How do you get a small helical protein to grip a surface made largely of aromatic side chains? That was the problem posed by this site on a group II intron maturase-specific domain-containing protein from Vibrio. Its tyrosines, tryptophans and phenylalanines offer plenty of hydrophobic area, but the rings are rigid, and some carry polar groups that need either water or a hydrogen-bonding partner.

The target sequence: MRSRIRSWRLSIRTSATLEELSRLYNPIIRGWFQYYGFFYPTQMRKLADYLELRLGRWARRKYRRLAGHKRKSAQWLRHVSKHRPNLFTHWHYFEDQRLGNGSRMI

The starting minibinder, 63 residues long: NYSPESRRLFAEHHRAVNESNKEGFSAKKILPVSEEFAPKVPEDLKPAFDAFLRVFRRLAALQ

All structures and binding effects here were computed, and none was measured in an experiment.

In the starting model, binder helix 1 and the loop before it faced the target's Tyr35, Tyr36, Phe38, Phe39 and Tyr40. Binder helix 3 shared part of that cluster and continued along a target helix past Gly31 to Ile28 and Pro27. Each mutant was compared with the working design, meaning the best sequence up to that point.

## Mutant 1: F49L

The change F49L was made to the binder, and the predicted outcome was a decline in binding. Phe49, in binder helix 3, had rested against the target's Tyr35. The leucine mutant could not be placed reliably on the target, so its contacts were unknown, though losing a ring-to-ring interaction is a plausible explanation. Phe49 stayed.

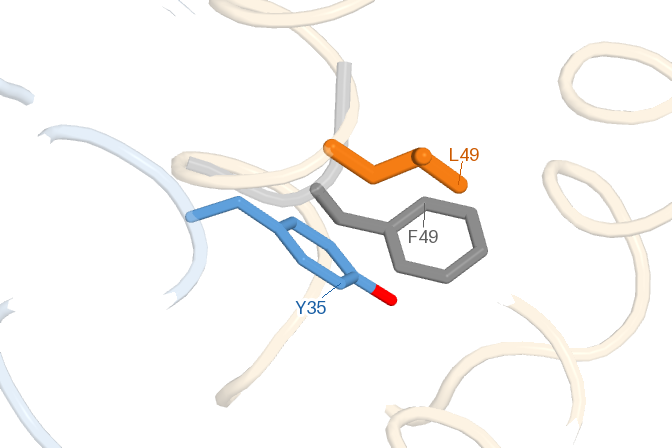
F49L beside the target's Tyr35, with the old side chain in gray, the new one in orange and the target residue in blue. Only one of the repeated predictions is pictured each time, with dashes for its possible hydrogen bonds; a bond that most other predictions lack is treated as absent in the text.

## Mutant 2: F52L

Introducing F52L raised the binder's predicted affinity. Phe52, also in helix 3, had packed against the target's Tyr35 and Tyr36, and leucine kept the same partners. The contacts alone therefore did not explain the gain, although a smaller, more flexible side chain may have settled more easily against those rings. F52L became part of the working design.

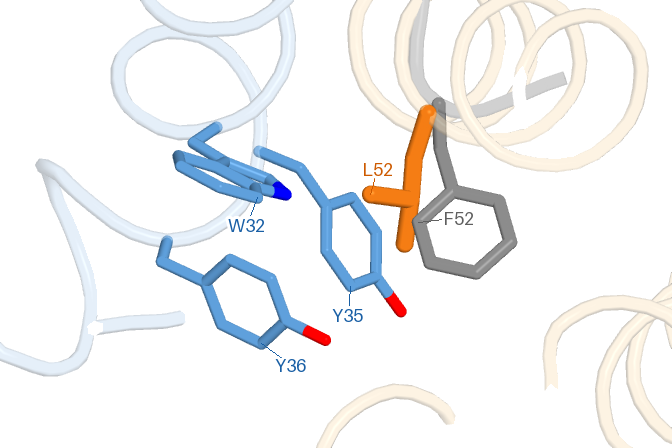
F52L with the target's Trp32, Tyr35 and Tyr36.

## Mutant 3: F10R

With F10R, the modelled hold on the target became far looser. Phe10 projected from binder helix 1 into the cluster formed by the target's Tyr35, Tyr36, Phe39 and Tyr40, whereas the arginine mutant had no dependable binding pose. Burying a charge costs a lot of hydration, which probably made arginine a poor replacement for a phenyl ring here. The change was dropped.

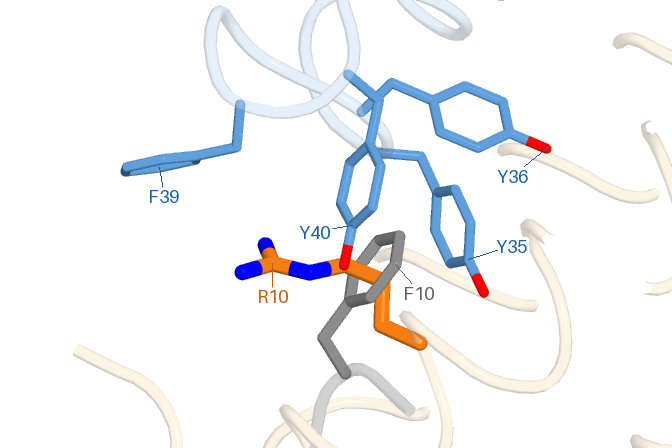
F10R among the target's Tyr35, Tyr36, Phe39 and Tyr40.

## Mutant 4: F56V/R58I

F56V/R58I gave what was predicted to be a better binder. Both positions lay in binder helix 3. At this stage neither phenylalanine nor valine at 56 touched the target consistently. Arg58 had leaned on the target's Pro27, and Ile58 found no steady partner.

These contacts did not account for the improvement, and neither change was tested alone. The pair was carried forward together.

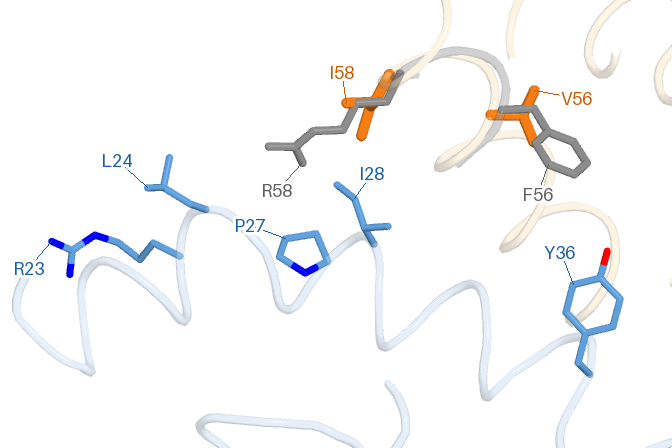
F56V/R58I with the target's Arg23, Leu24, Pro27, Ile28 and Tyr36.

## Mutant 5: F25L

The binder was given F25L, and computed binding declined. Phe25, in a binder loop, had lain against the target's Arg4, while Leu25 only grazed the target's Met1. Elsewhere, the binder's Arg7 lost its packing against the target's Phe38 and Phe39. An aromatic face can interact favorably with arginine in a way that leucine cannot, which may have been part of the cost. Phe25 was retained.

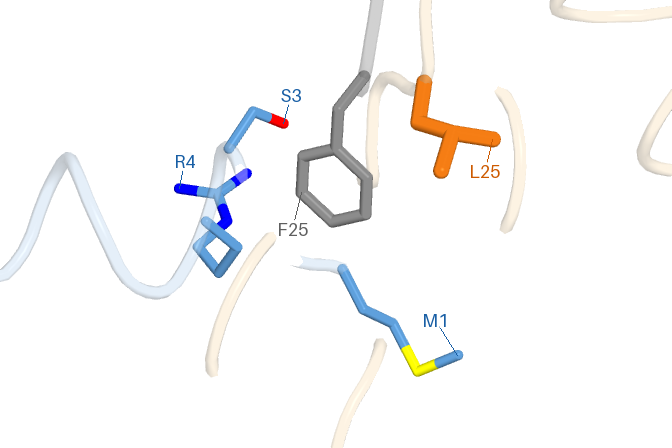
F25L near the target's Met1, Ser3 and Arg4.

## Mutant 6: F10L/A51S

Introducing F10L/A51S lowered predicted affinity sharply. Beforehand, the binder's Phe10 had sat in the aromatic cluster, and its Ala51, in helix 3, had touched the target's Gln34. Afterward there was no trustworthy arrangement to inspect. Leucine may have underfilled the cluster, but serine also adds polarity and favors helices less than alanine does, so the loss could not be assigned to either. Both were discarded.

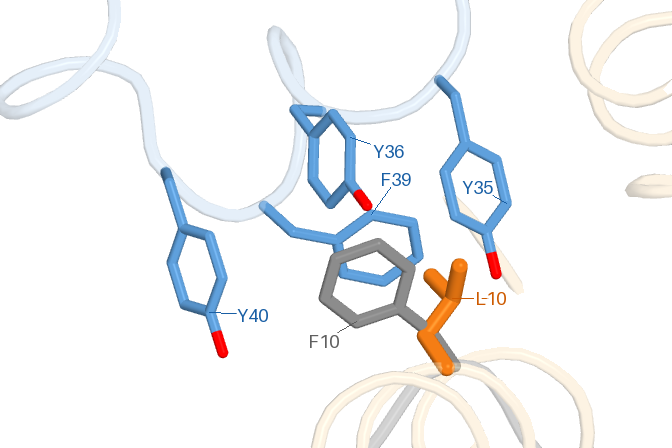
F10L, laid onto the earlier design's pose, with the target's Tyr35, Tyr36, Phe39 and Tyr40.

## Mutant 7: V55A

With V55A, the modelled hold became far tighter. Val55, in binder helix 3, had contacted the target's Ile28 and Gly31. Alanine kept both and also reached the target's Trp32. Farther away, the binder's His14 gained a hydrogen bond to target Tyr40, and its Phe25 gained packing against target Ser7 and Trp8. The binder's Arg7 and Leu45 both lost contact with target Phe39.

A smaller residue that reaches an extra neighbor suggests that the larger one was acting as a spacer. Glycine has no side chain, so a partner helix can come very close to it, and valine's branch may have prevented that approach. V55A joined the working design.

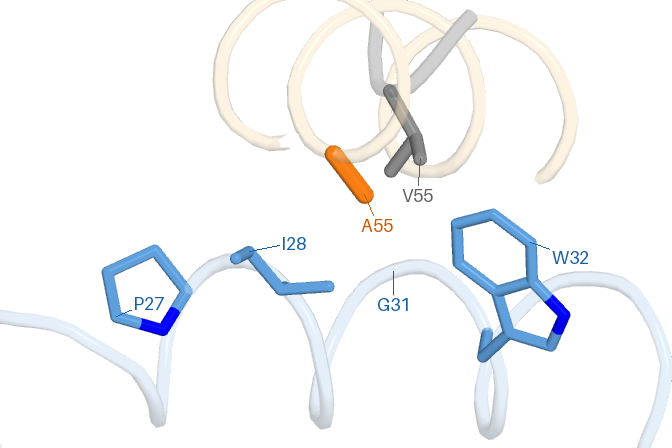
V55A facing the target's Pro27, Ile28, Gly31 and Trp32.

## Mutant 8: A51Q

A51Q was predicted to be a roughly neutral change. Glutamine at this helix 3 position touched the target's Gln34, as alanine had. The binder's Arg54 came close to the like-charged Arg30 of the target, and its Asn1 lost contact with target Phe38. The position evidently had room for a longer polar side chain but showed no net benefit, so Ala51 stayed.

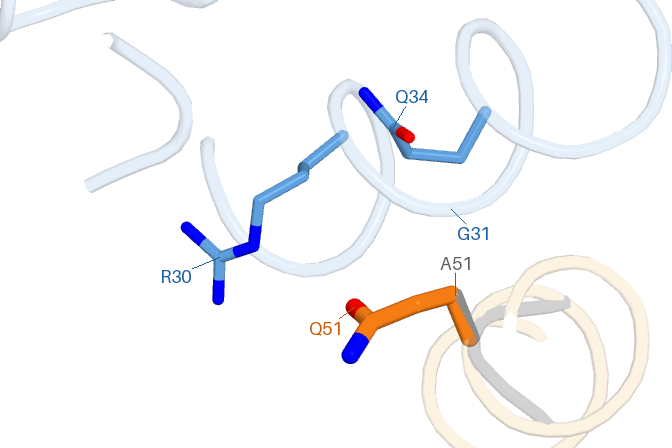
A51Q with the target's Arg30, Gly31 and Gln34.

## Mutant 9: N1D

The change N1D left predicted binding about where it was. Asn1, at the tip of the binder's opening loop, had rested on the target's Phe38, and aspartate only brushed that ring. Chain ends are often mobile, so this contact may have been worth little. The working design kept Asn1.

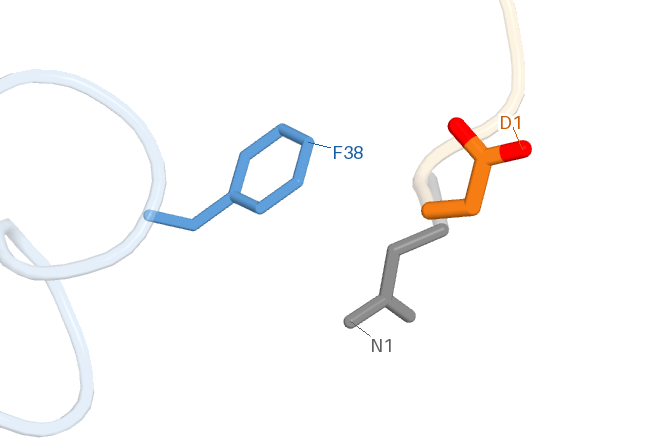
N1D beside the target's Phe38.

## Mutant 10: F10W

Introducing F10W greatly lowered the computed affinity. Tryptophan still met the target's Phe39 and Tyr40, but it lost the contacts that Phe10 had made with target Tyr35 and Tyr36. The binder's Asn1 also came away from target Phe38. Being aromatic was apparently not enough, since the larger indole seemed unable to sit where the phenyl ring had. The change was not kept.

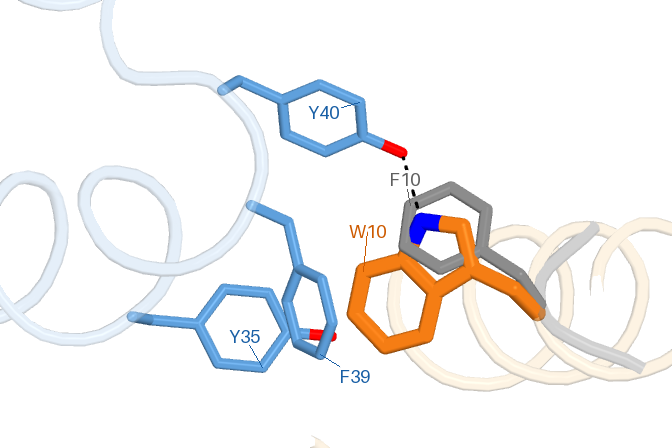
F10W, with the old binder laid onto the new pose, beside the target's Tyr35, Phe39 and Tyr40.

## Mutant 11: N1H

With N1H, the expected hold was neither tighter nor looser. Histidine made only glancing contact with the target's Phe38, where asparagine had packed against it. Together with the aspartate result, this suggested that the binder's first residue contributed little. The working design was unchanged.

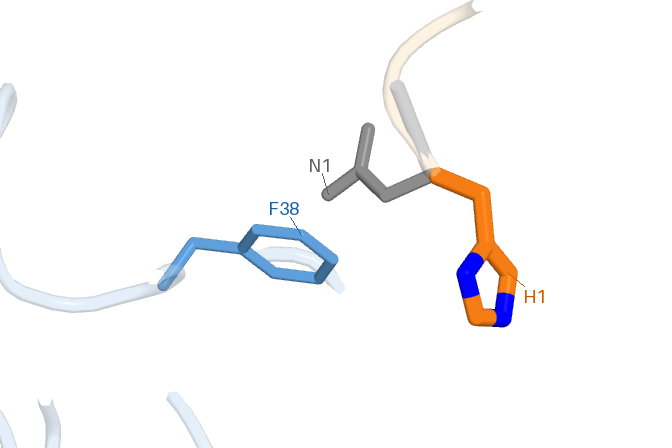
N1H beside the target's Phe38.

## Mutant 12: Y2W/H13Y

Y2W/H13Y was predicted to make a far worse binder. Tyr2, in the binder's opening loop, had covered the target's Phe38 and Phe39. His13, in binder helix 1, had both packed against and hydrogen-bonded to the target's Tyr35. The mutant's position on the target was uncertain.

Both replacements were bulkier, and tyrosine would put its polar group in a different place from histidine's. Crowding or a broken hydrogen bond could have been responsible, but the two changes could not be separated. Neither was kept.

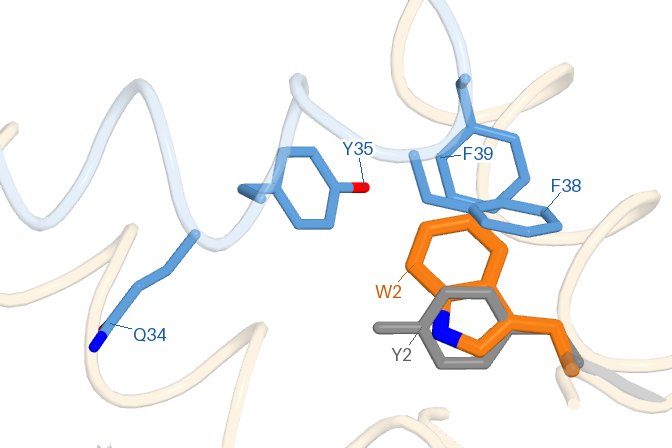
Y2W, laid onto the earlier design's pose, with the target's Gln34, Tyr35, Phe38 and Phe39.

## Mutant 13: H13M

The single change H13M was made, and the predicted outcome was a steep decline. No reliable pose emerged to show what replaced the contacts between the binder's His13 and the target's Tyr35. Methionine offers hydrophobic surface, but it has no ring and is a poor hydrogen-bonding partner. The likely lesson was that this position needed histidine's particular shape and polarity, and His13 stayed.

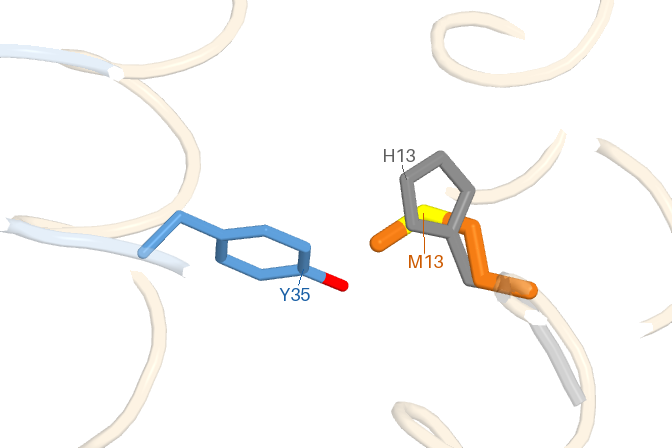
H13M, laid onto the earlier design's pose, beside the target's Tyr35.

## Mutant 14: H14G

Introducing H14G lowered modelled affinity by a wide margin. His14, in binder helix 1, had packed against the target's Tyr40 and hydrogen-bonded to it, whereas glycine scarcely reached target Tyr40 and Gln43.

The binder also shifted. Its Asn18 formed hydrogen bonds to the target's Gln43 and Lys46, and its Phe25 met that same lysine, while its Asn1, Tyr2 and Arg7 all left target Phe38. The new contacts evidently did not make up for the old ones. Glycine probably removed an anchor and may have destabilized the helix too. His14 was retained.

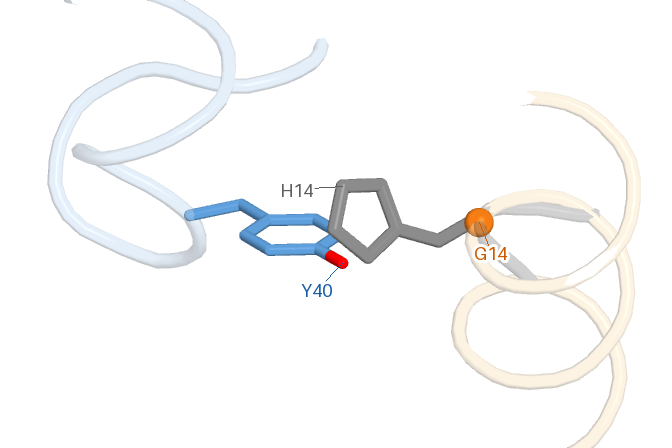
H14G, with the old binder laid onto the new pose, beside the target's Tyr40.

## Mutant 15: A48L/A55V

With A48L/A55V, the predicted hold became much looser. In binder helix 3, Ala48 had sat against the target's Tyr35, and Ala55 against its Ile28, Gly31 and Trp32. The mutant could not be positioned with any certainty. Restoring Val55 undid the large gain of mutant 7 and could have been enough to explain the loss, which left the effect of Leu48 unknown. Both alanines stayed.

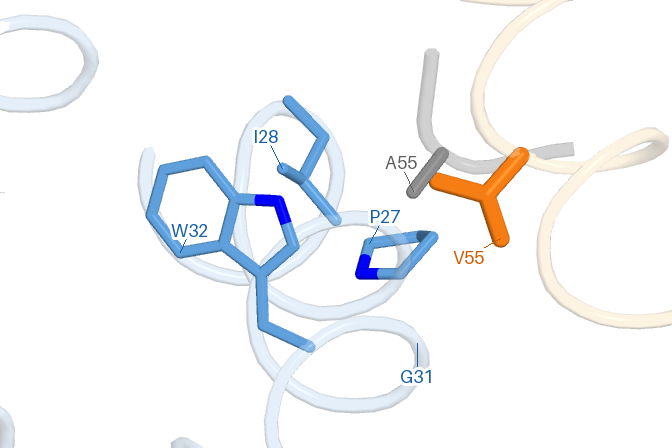
A55V facing the target's Pro27, Ile28, Gly31 and Trp32.

## Mutant 16: A55Y

A55Y gave what was expected to be a far worse binder. The binder's Ala55 had fitted against the target's Ile28, Gly31 and Trp32, and no convincing complex was obtained with tyrosine in its place. This agreed with the spacer explanation, since a gap too narrow for valine would hardly admit a phenol ring. The change was discarded.

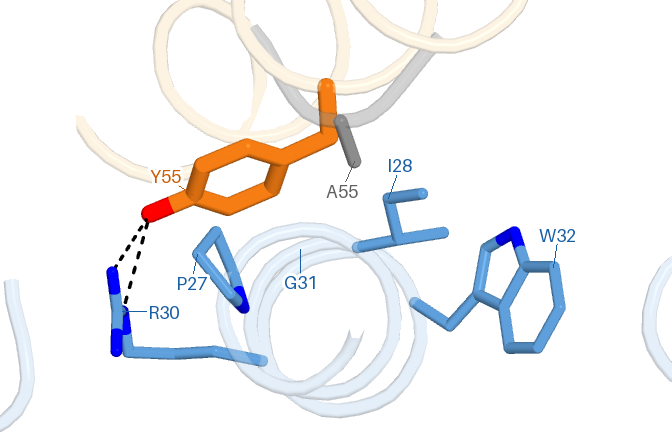
A55Y with the target's Pro27, Ile28, Arg30, Gly31 and Trp32.

## Mutant 17: R7A

The binder was given R7A, with essentially no effect on predicted binding. Arg7, in binder helix 1, had lain against the target's Phe38, while alanine only skimmed the target's Phe39. The arginine's packing therefore seemed dispensable, but removing it brought no gain, and Arg7 stayed.

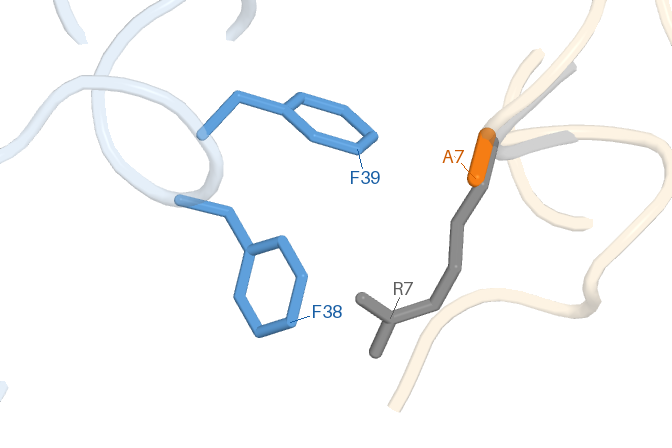
R7A near the target's Phe38 and Phe39.

## The best design and what the target wants

The best design overall was mutant 7, which carried F52L/V55A/F56V/R58I relative to the start. It was predicted to bind far better than the starting design, and its interface was modelled with confidence.

Its sequence: NYSPESRRLFAEHHRAVNESNKEGFSAKKILPVSEEFAPKVPEDLKPAFDALLRAVRILAALQ

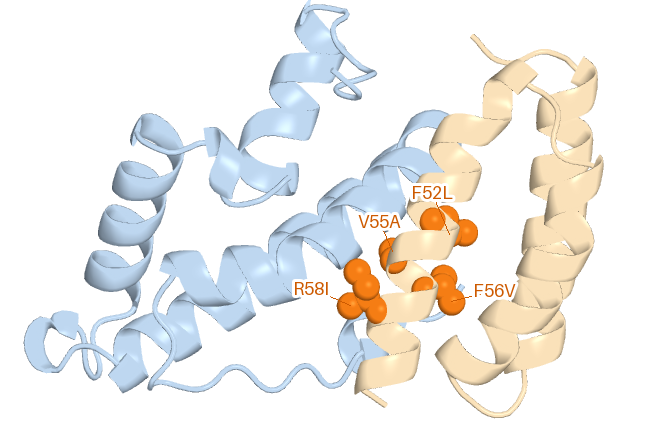
The whole final complex, with the target in pale blue, the binder in pale orange and the side chains that differ from the start as orange spheres.

On binder helix 1, the predictions favored phenylalanine at 10, seated among the target's Tyr35, Tyr36, Phe39 and Tyr40. They also favored histidines at 13 and 14, which packed against and hydrogen-bonded to target Tyr35 and Tyr40 respectively. In the binder's loop, phenylalanine was preferred to leucine at 25, where it ended up against the target's Ser7, Trp8 and Trp32.

On binder helix 3, the strongest preference was for a small side chain, alanine, at 55 opposite the target's Gly31. Phenylalanine did better than leucine at 49, and the reverse held at 52. Val56 and Ile58 were supported only as a pair, and in the final model they touched target Trp32 and Ile28 respectively. Binder positions 1, 7 and 51 tolerated the single changes tried.

The predictions argued against charge or extra bulk at binder position 10, against giving up either histidine, and against large or branched side chains at 55. They favored a binder with well-fitted rings and hydrogen bonds at the target's aromatic cluster, and a compact aliphatic surface along the helix beside it.